Mutating a minibinder against a CopZ zinc binding domain-containing protein

The target is a CopZ zinc binding domain-containing protein from Planctomycetota, and the sequence used may be just one domain of it. The binding site is a mostly helical surface near its C-terminal end.

Target sequence: MNKAFVREPEDTGAAHCPRCGSLGIAVGGETLTAQLTPDDRRSLPESAYYCPFPRCEVGYFDQFDRWVPSDSLLHPAWPKDPTAPICPCFGFTCEEIEADVREQSTRRVKELLARTKSAEARCTTLSPSGQCCMGEVQRYFMRLRG

Starting binder, 65 residues: QPPPLSKELIDLIELFIDWIDDYIEKNKRRNHGDQDNDDEDRELFEWMLRILIRQLTKYLRSQQQ

This is the structural model for those sequences.
Amino acid sequence: MNKAFVREPEDTGAAHCPRCGSLGIAVGGETLTAQLTPDDRRSLPESAYYCPFPRCEVGYFDQFDRWVPSDSLLHPAWPKDPTAPICPCFGFTCEEIEADVREQSTRRVKELLARTKSAEARCTTLSPSGQCCMGEVQRYFMRLRG
Amino acid sequence: QPPPLSKELIDLIELFIDWIDDYIEKNKRRNHGDQDNDDEDRELFEWMLRILIRQLTKYLRSQQQ
Repeated sequence: MNKAFVREPEDTGAAHCPRCGSLGIAVGGETLTAQLTPDDRRSLPESAYYCPFPRCEVGYFDQFDRWVPSDSLLHPAWPKDPTAPICPCFGFTCEEIEADVREQSTRRVKELLARTKSAEARCTTLSPSGQCCMGEVQRYFMRLRG
Repeated sequence: QPPPLSKELIDLIELFIDWIDDYIEKNKRRNHGDQDNDDEDRELFEWMLRILIRQLTKYLRSQQQ
């Protein structure tokens, strides 16, 4: 067992993706354990960073530029996996946002917001970033609306 | 008597209000010393306002014809 994972309690600094240079989103061990196979999990410290750039092959990386690819994630999400839901917690898809926009409706995105306020969201394990999906949904909706 | 706003515009306003309320609720428990979060929130709010202004402008122009 590599003790480096246990000895990095202060991994709170900024880190940039070794391939695209994007600022990483800090994630903890709960997220990493849920998203990675045991072998990939062992290759990273207790905490690491998620690469948010859609077209980058990097999924997670650490301060020493070790990384695992995004296509290795067990619970992928849009946009890195274009077939995955934008909100993995509730299986909410980009098509549902597109349907709201086409129908001149807000019904589906409002229902999602209500569900995320309930105690049902498990973003720390079902989202690759460990973060709530509502930000991505909002940006996607606003991009389509104009 | 002026015509009422379209249902689409009203629904959009209500959605943005719901999103703003959600941000306010989530930010009540946060330490406000992080300037990057404040700038990010401002940018999102400005984006929402620009969309609403664009839609209101379209509505007003449709009333002039």

On the target, hydrophobic V109, L113, M134, F141 and M142 lie among positively charged K110, R139, R143 and R145. The binder meets them with two helices: L12, L15 and W19 come from helix 1, and L44, W47, M48 and I51 from helix 2. All mutations are in the binder, and each design is made from the running best and compared with it. The structures and every effect on binding come from a prediction model, with nothing measured.

With D11L/L12W/L15M, computed binding goes down sharply. Binder L12 had rested against target F141 and R145, and L15 against T106, V109 and F141, while D11 only grazed T106. The mutant has no reliable pose. Its new side chains are all hydrophobic, so the trouble may be their shape.

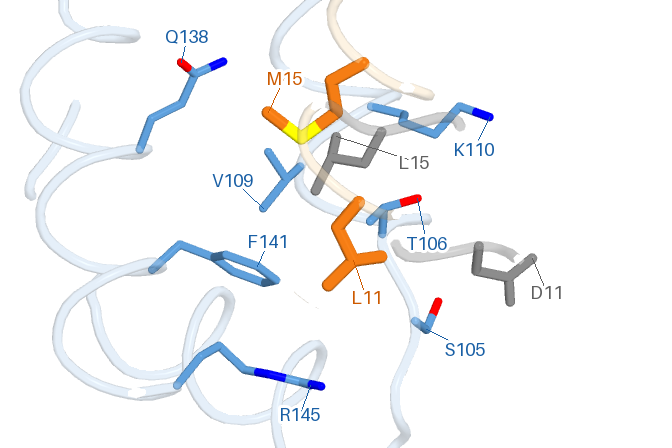
L15M and D11L near target T106, V109 and F141, with old side chains gray, new ones orange and target residues blue. In every panel, a dashed line is a polar contact in that particular model; the text goes by what most predictions agree on, which may be fewer bonds.

D11N/K26W makes computed binding go down. Binder D11 and K26 had only brushed target T106 and C132, yet the model can no longer place the binder with confidence. Such light contacts do not explain the drop.

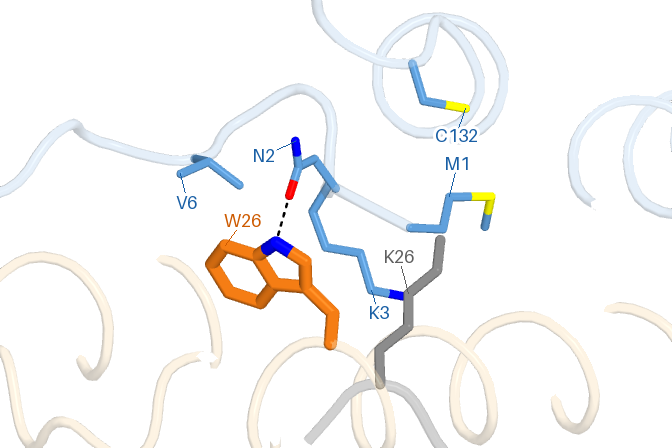
K26W with target M1, N2, K3, V6 and C132.

For E8S/N37R, computed binding goes up. Binder E8 had lain against target Q104 and formed a salt bridge with R145, whereas the small serine hardly reaches either. R37 adds a faint contact with target Q131, and binder W19 now also meets V109. Better seating of that tryptophan may outweigh the lost bridge. This design becomes the running best.

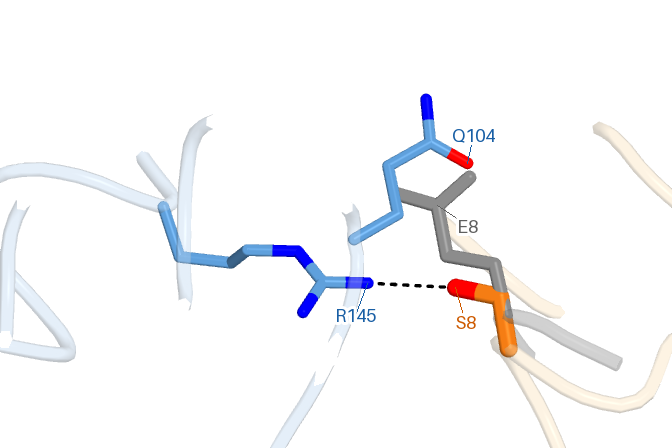
E8S beside target Q104 and R145.

Computed binding goes down steeply with D18R/W19H/D22F/D36Y, and no dependable pose remains. Binder W19 had spanned target V109, L113, M134, Q138, F141 and M142, a patch that a smaller, more polar histidine would probably cover poorly. D18R also puts a positive charge where the binder skirted target K110, so the blame may be shared.

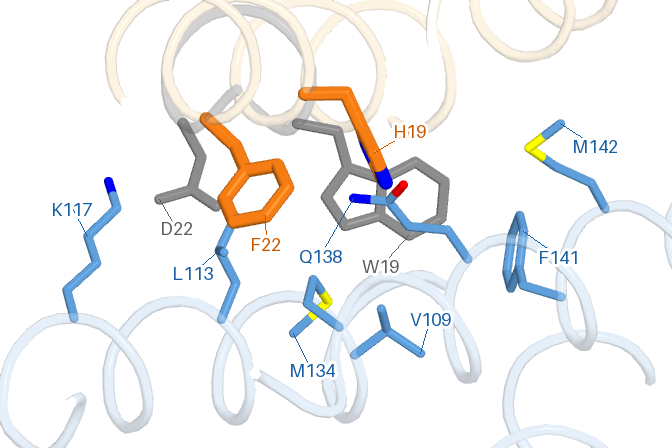
W19H and D22F, laid onto the earlier pose, with target V109, L113, M134, F141 and M142.

Y23R/K26R/I51F sends computed binding far down, leaving the pose uncertain. Binder Y23 had no lasting contact, K26 lightly touched target E120 and C132, and I51 sat against M142. The larger phenylalanine may be crowded in these surroundings, though this design cannot separate it from the arginines.

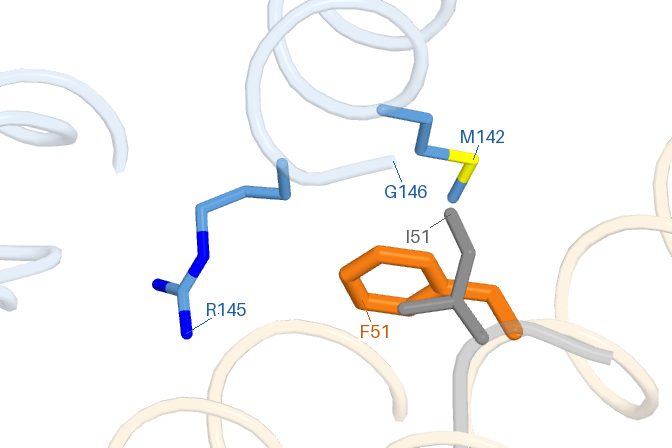
I51F near target M142, R145 and G146.

With D22H/Y23R/K26R/D36Q, computed binding goes up. Binder D22 met target L113, and histidine extends that contact to M134, plausibly because a ring suits this nonpolar surface better than a carboxylate. R23 comes close to target R139, a like charge, R26 finds no stable partner, and Q36 remains marginal. All four mutations enter the running best. Both arginines are tolerated here, which points suspicion for the previous drop toward I51F in that setting.

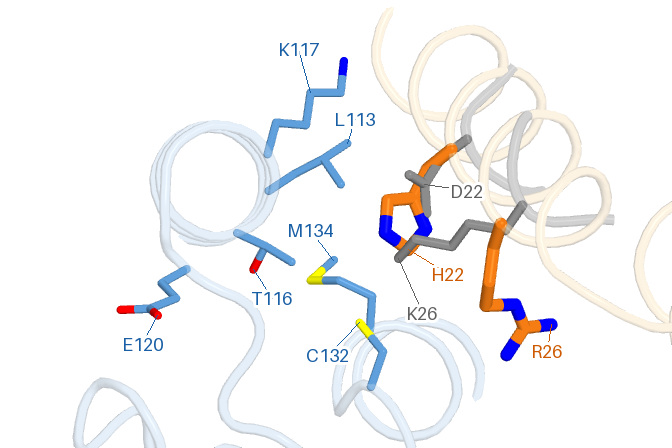
D22H and K26R with target L113, K117, E120, C132 and M134.

Under R23T/Q36L/L44Q, computed binding goes down a long way. Binder T23 and L36 make no lasting contact, and Q44 settles against target M142, where leucine had skimmed Q138, R139 and M142. That methionine gains binder F16 and loses W19. Removing the like-charge pair is not enough, and a polar amide may be a poor neighbor for methionine.

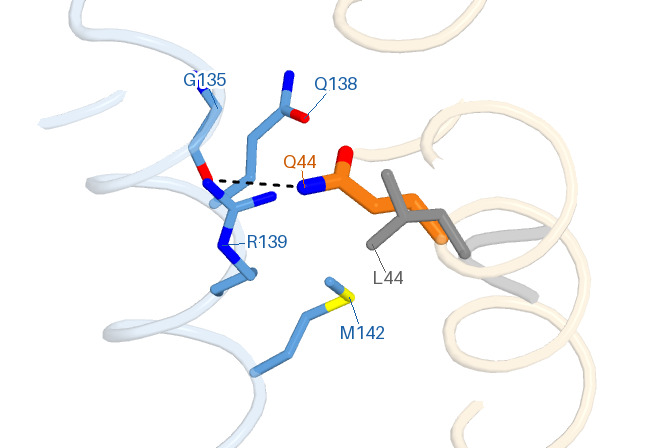
L44Q among target G135, Q138, R139 and M142.

L15N/R23H takes computed binding down sharply, with no trustworthy pose. Binder R23 had been near target R139, and L15 had nestled among T106, V109, K110 and F141. Asparagine is the likelier cause, since burying an amide is costly without hydrogen-bond partners.

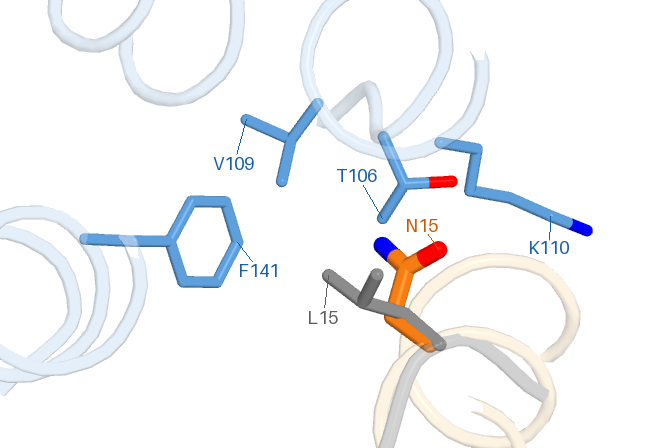
L15N, overlaid on the earlier pose, with target T106, V109, K110 and F141.

Computed binding also goes far down for D11K/L15G, and the binder's placement becomes unclear. Glycine removes the side chain that lay against target V109 and F141 and tends to destabilize a helix. The lysine replaces a residue that only grazed target T106, so it seems the lesser change.

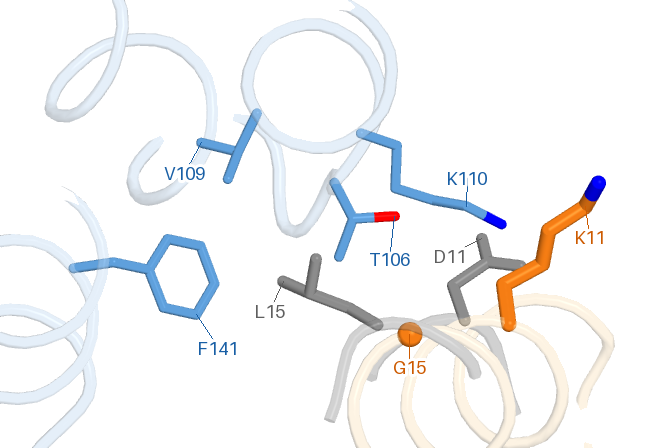
L15G and D11K, set on the earlier pose, near target T106, V109, K110 and F141.

With P2L/I51A, computed binding goes down heavily and no firm pose emerges. Binder P2, in a loop, only brushed target E103 and Q104, but I51 pressed against M142 and G146. Alanine is probably too short to keep that packing.

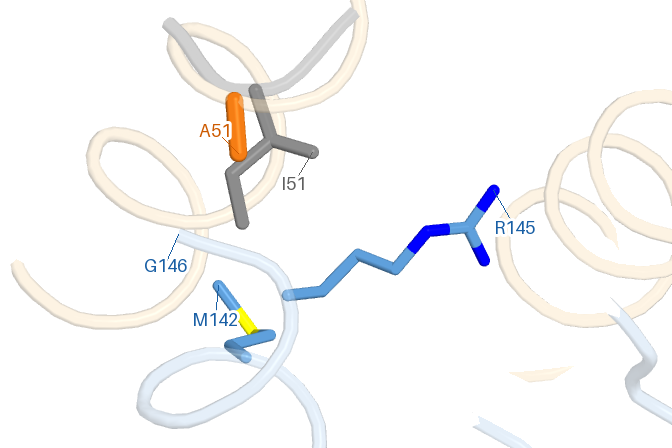
I51A, superimposed on the earlier pose, with target M142, R145 and G146.

E14K/M48Q brings computed binding down sharply, again without a settled pose. Binder E14 had a salt bridge to target K110, which lysine would turn into repulsion. M48Q puts a polar group where the binder met target M142. Either could contribute.

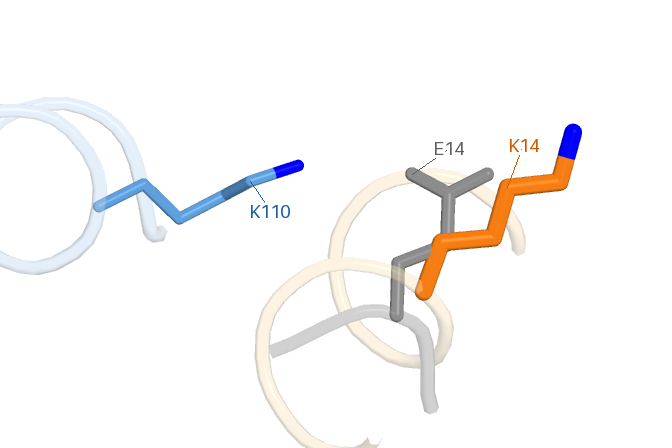
E14K, placed on the earlier pose, with target K110.

For D18E/I51V/R54Q, computed binding goes down. The longer binder E18 gains a salt bridge to target K110, and V51 keeps the contacts with M142 and G146. Q54, however, loses the arginine's hydrogen bond to the backbone of target G146, and M142 again trades binder W19 for F16. The lost bond and the smaller valine may together cost more than the new bridge gives.

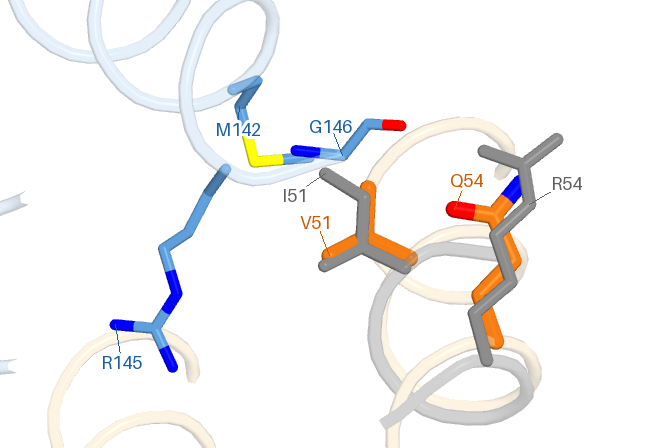
I51V and R54Q near target M142, R145 and G146.

Computed binding goes down greatly with L12F/F16M/W47Y/M48Y, and the pose is unresolved. Binder L12 had met target F141 and R145, W47 had lain across R139, M142 and R143, M48 had met M142, and F16 was at the fringe. Reshaping so much of the surface around target F141 and M142 probably spoils the fit.

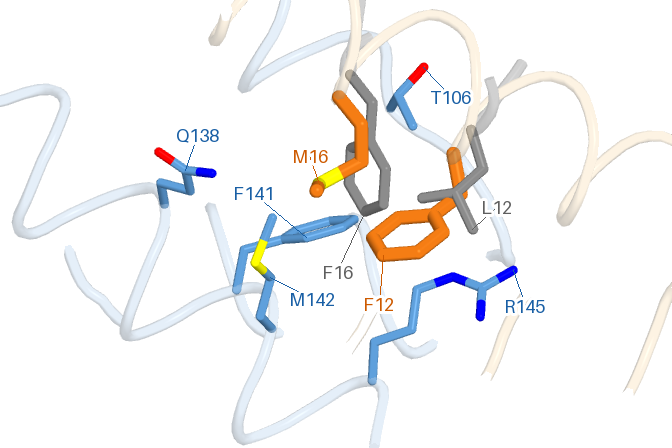
L12F and F16M with target Q138, F141, M142 and R145.

L15F/H22M/Q36M makes computed binding go down sharply, with no clear placement. Phenylalanine may be too bulky for the leucine's place by target V109 and F141, while H22M removes the ring that met L113 and M134. Binder Q36 had scarcely any contact to lose.

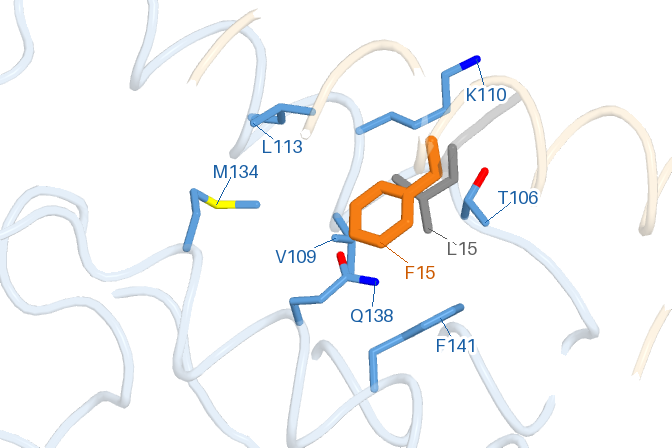
L15F among target T106, V109, L113 and F141.

With L12K/L44E, computed binding goes far down and the model finds no convincing pose. Both binder leucines become charged. Lysine would sit by the ring of target F141 and the like charge of R145. Glutamate could pair with target R139, but would also border nonpolar M142.

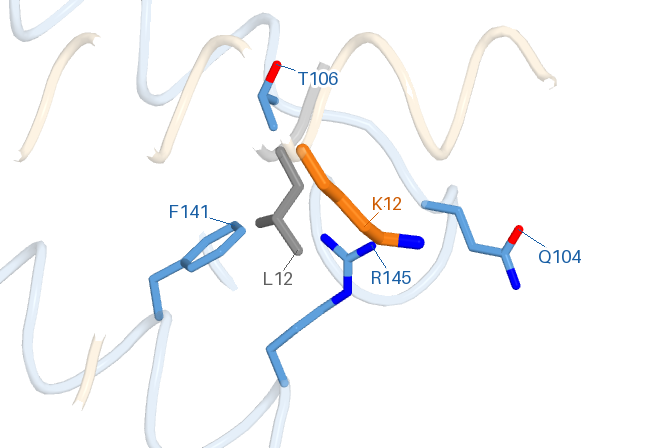
L12K, laid over the earlier pose, with target Q104, T106, F141 and R145.

For F16Y/W47R, computed binding goes down steeply. Binder Y16 contacts target F141 and M142 more fully than phenylalanine did, and Q36 closes on target L23. But R47 keeps only M142, giving up R139 and R143. An indole can lie against arginines, whereas another arginine is likely repelled. Binder R54 also loses its hydrogen bond to G146, and W19 its contact with M142.

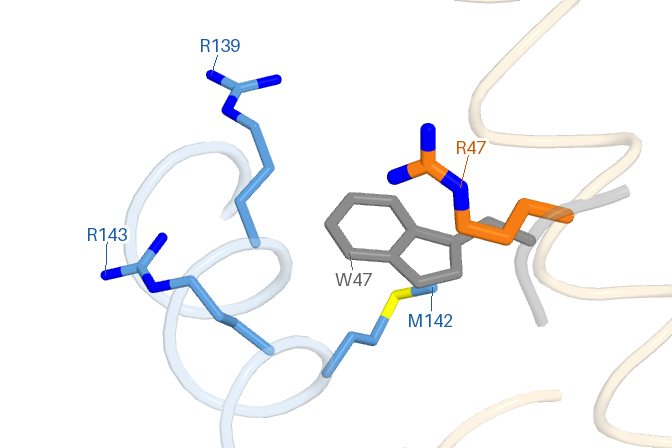
W47R with target R139, M142 and R143.

With P3L/M48G/I51F, computed binding goes up. Binder L3 loosens the proline's contact with target Q104, and G48 largely withdraws from M142. F51 now lies against target F141, M142 and R145, where isoleucine met M142 and G146. Binder R23 and the backbone of L44 gain hydrogen bonds to target Q138, and R54 draws against G146, while W19 leaves M142. Since I51F accompanied a large drop when M48 was present, glycine may make room for the ring, although other positions differ too. These mutations are carried forward.

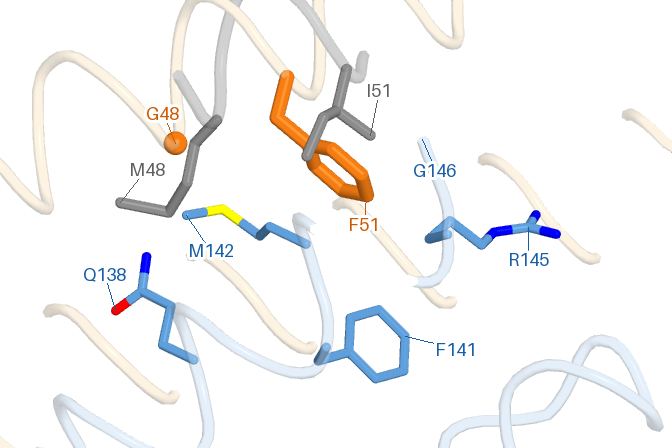
I51F and M48G with target Q138, F141, M142, R145 and G146.

This design is the best overall. It carries P3L/E8S/D22H/Y23R/K26R/D36Q/N37R/M48G/I51F, its computed binding is far above the start, and its interface is predicted with confidence.

Final sequence: QPLPLSKSLIDLIELFIDWIDHRIERNKRRNHGDQQRDDEDRELFEWGLRFLIRQLTKYLRSQQQ

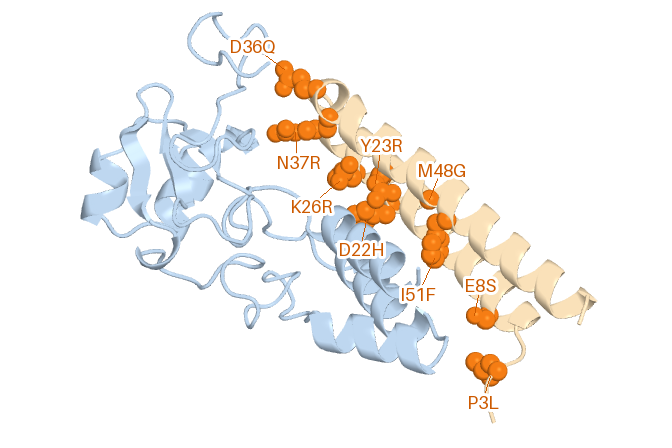
The whole final complex, with the target pale blue, the binder pale orange and side chains that differ from the start as orange spheres.

The predictions favor a closely fitted hydrophobic center, though no mutation was tested alone. On helix 1, that means leucines at binder positions 12 and 15 against target F141, tryptophan at 19 across V109, L113, M134 and F141, and a histidine ring at 22 by L113 and M134. On helix 2, they favor leucine at 44, tryptophan at 47 over target R139, M142 and R143, and phenylalanine at 51 paired with glycine at 48.

Around that center, the favored design offers polar partners. Binder E14 pairs with target K110, and E40 and E43 with R139. Binder S8 hydrogen-bonds to target R145, R23 to Q138, and R54 and Q55 to the backbone of G146.

The predictions argue against positive charge at binder 12, 14 or 47, which face the target's lysine and arginines, and against polar side chains at 44 or smaller ones at 19 and 51. Extra hydrophobic bulk is no general remedy: every design that replaces L12 or L15, whether with something larger, smaller or more polar, has much lower computed binding.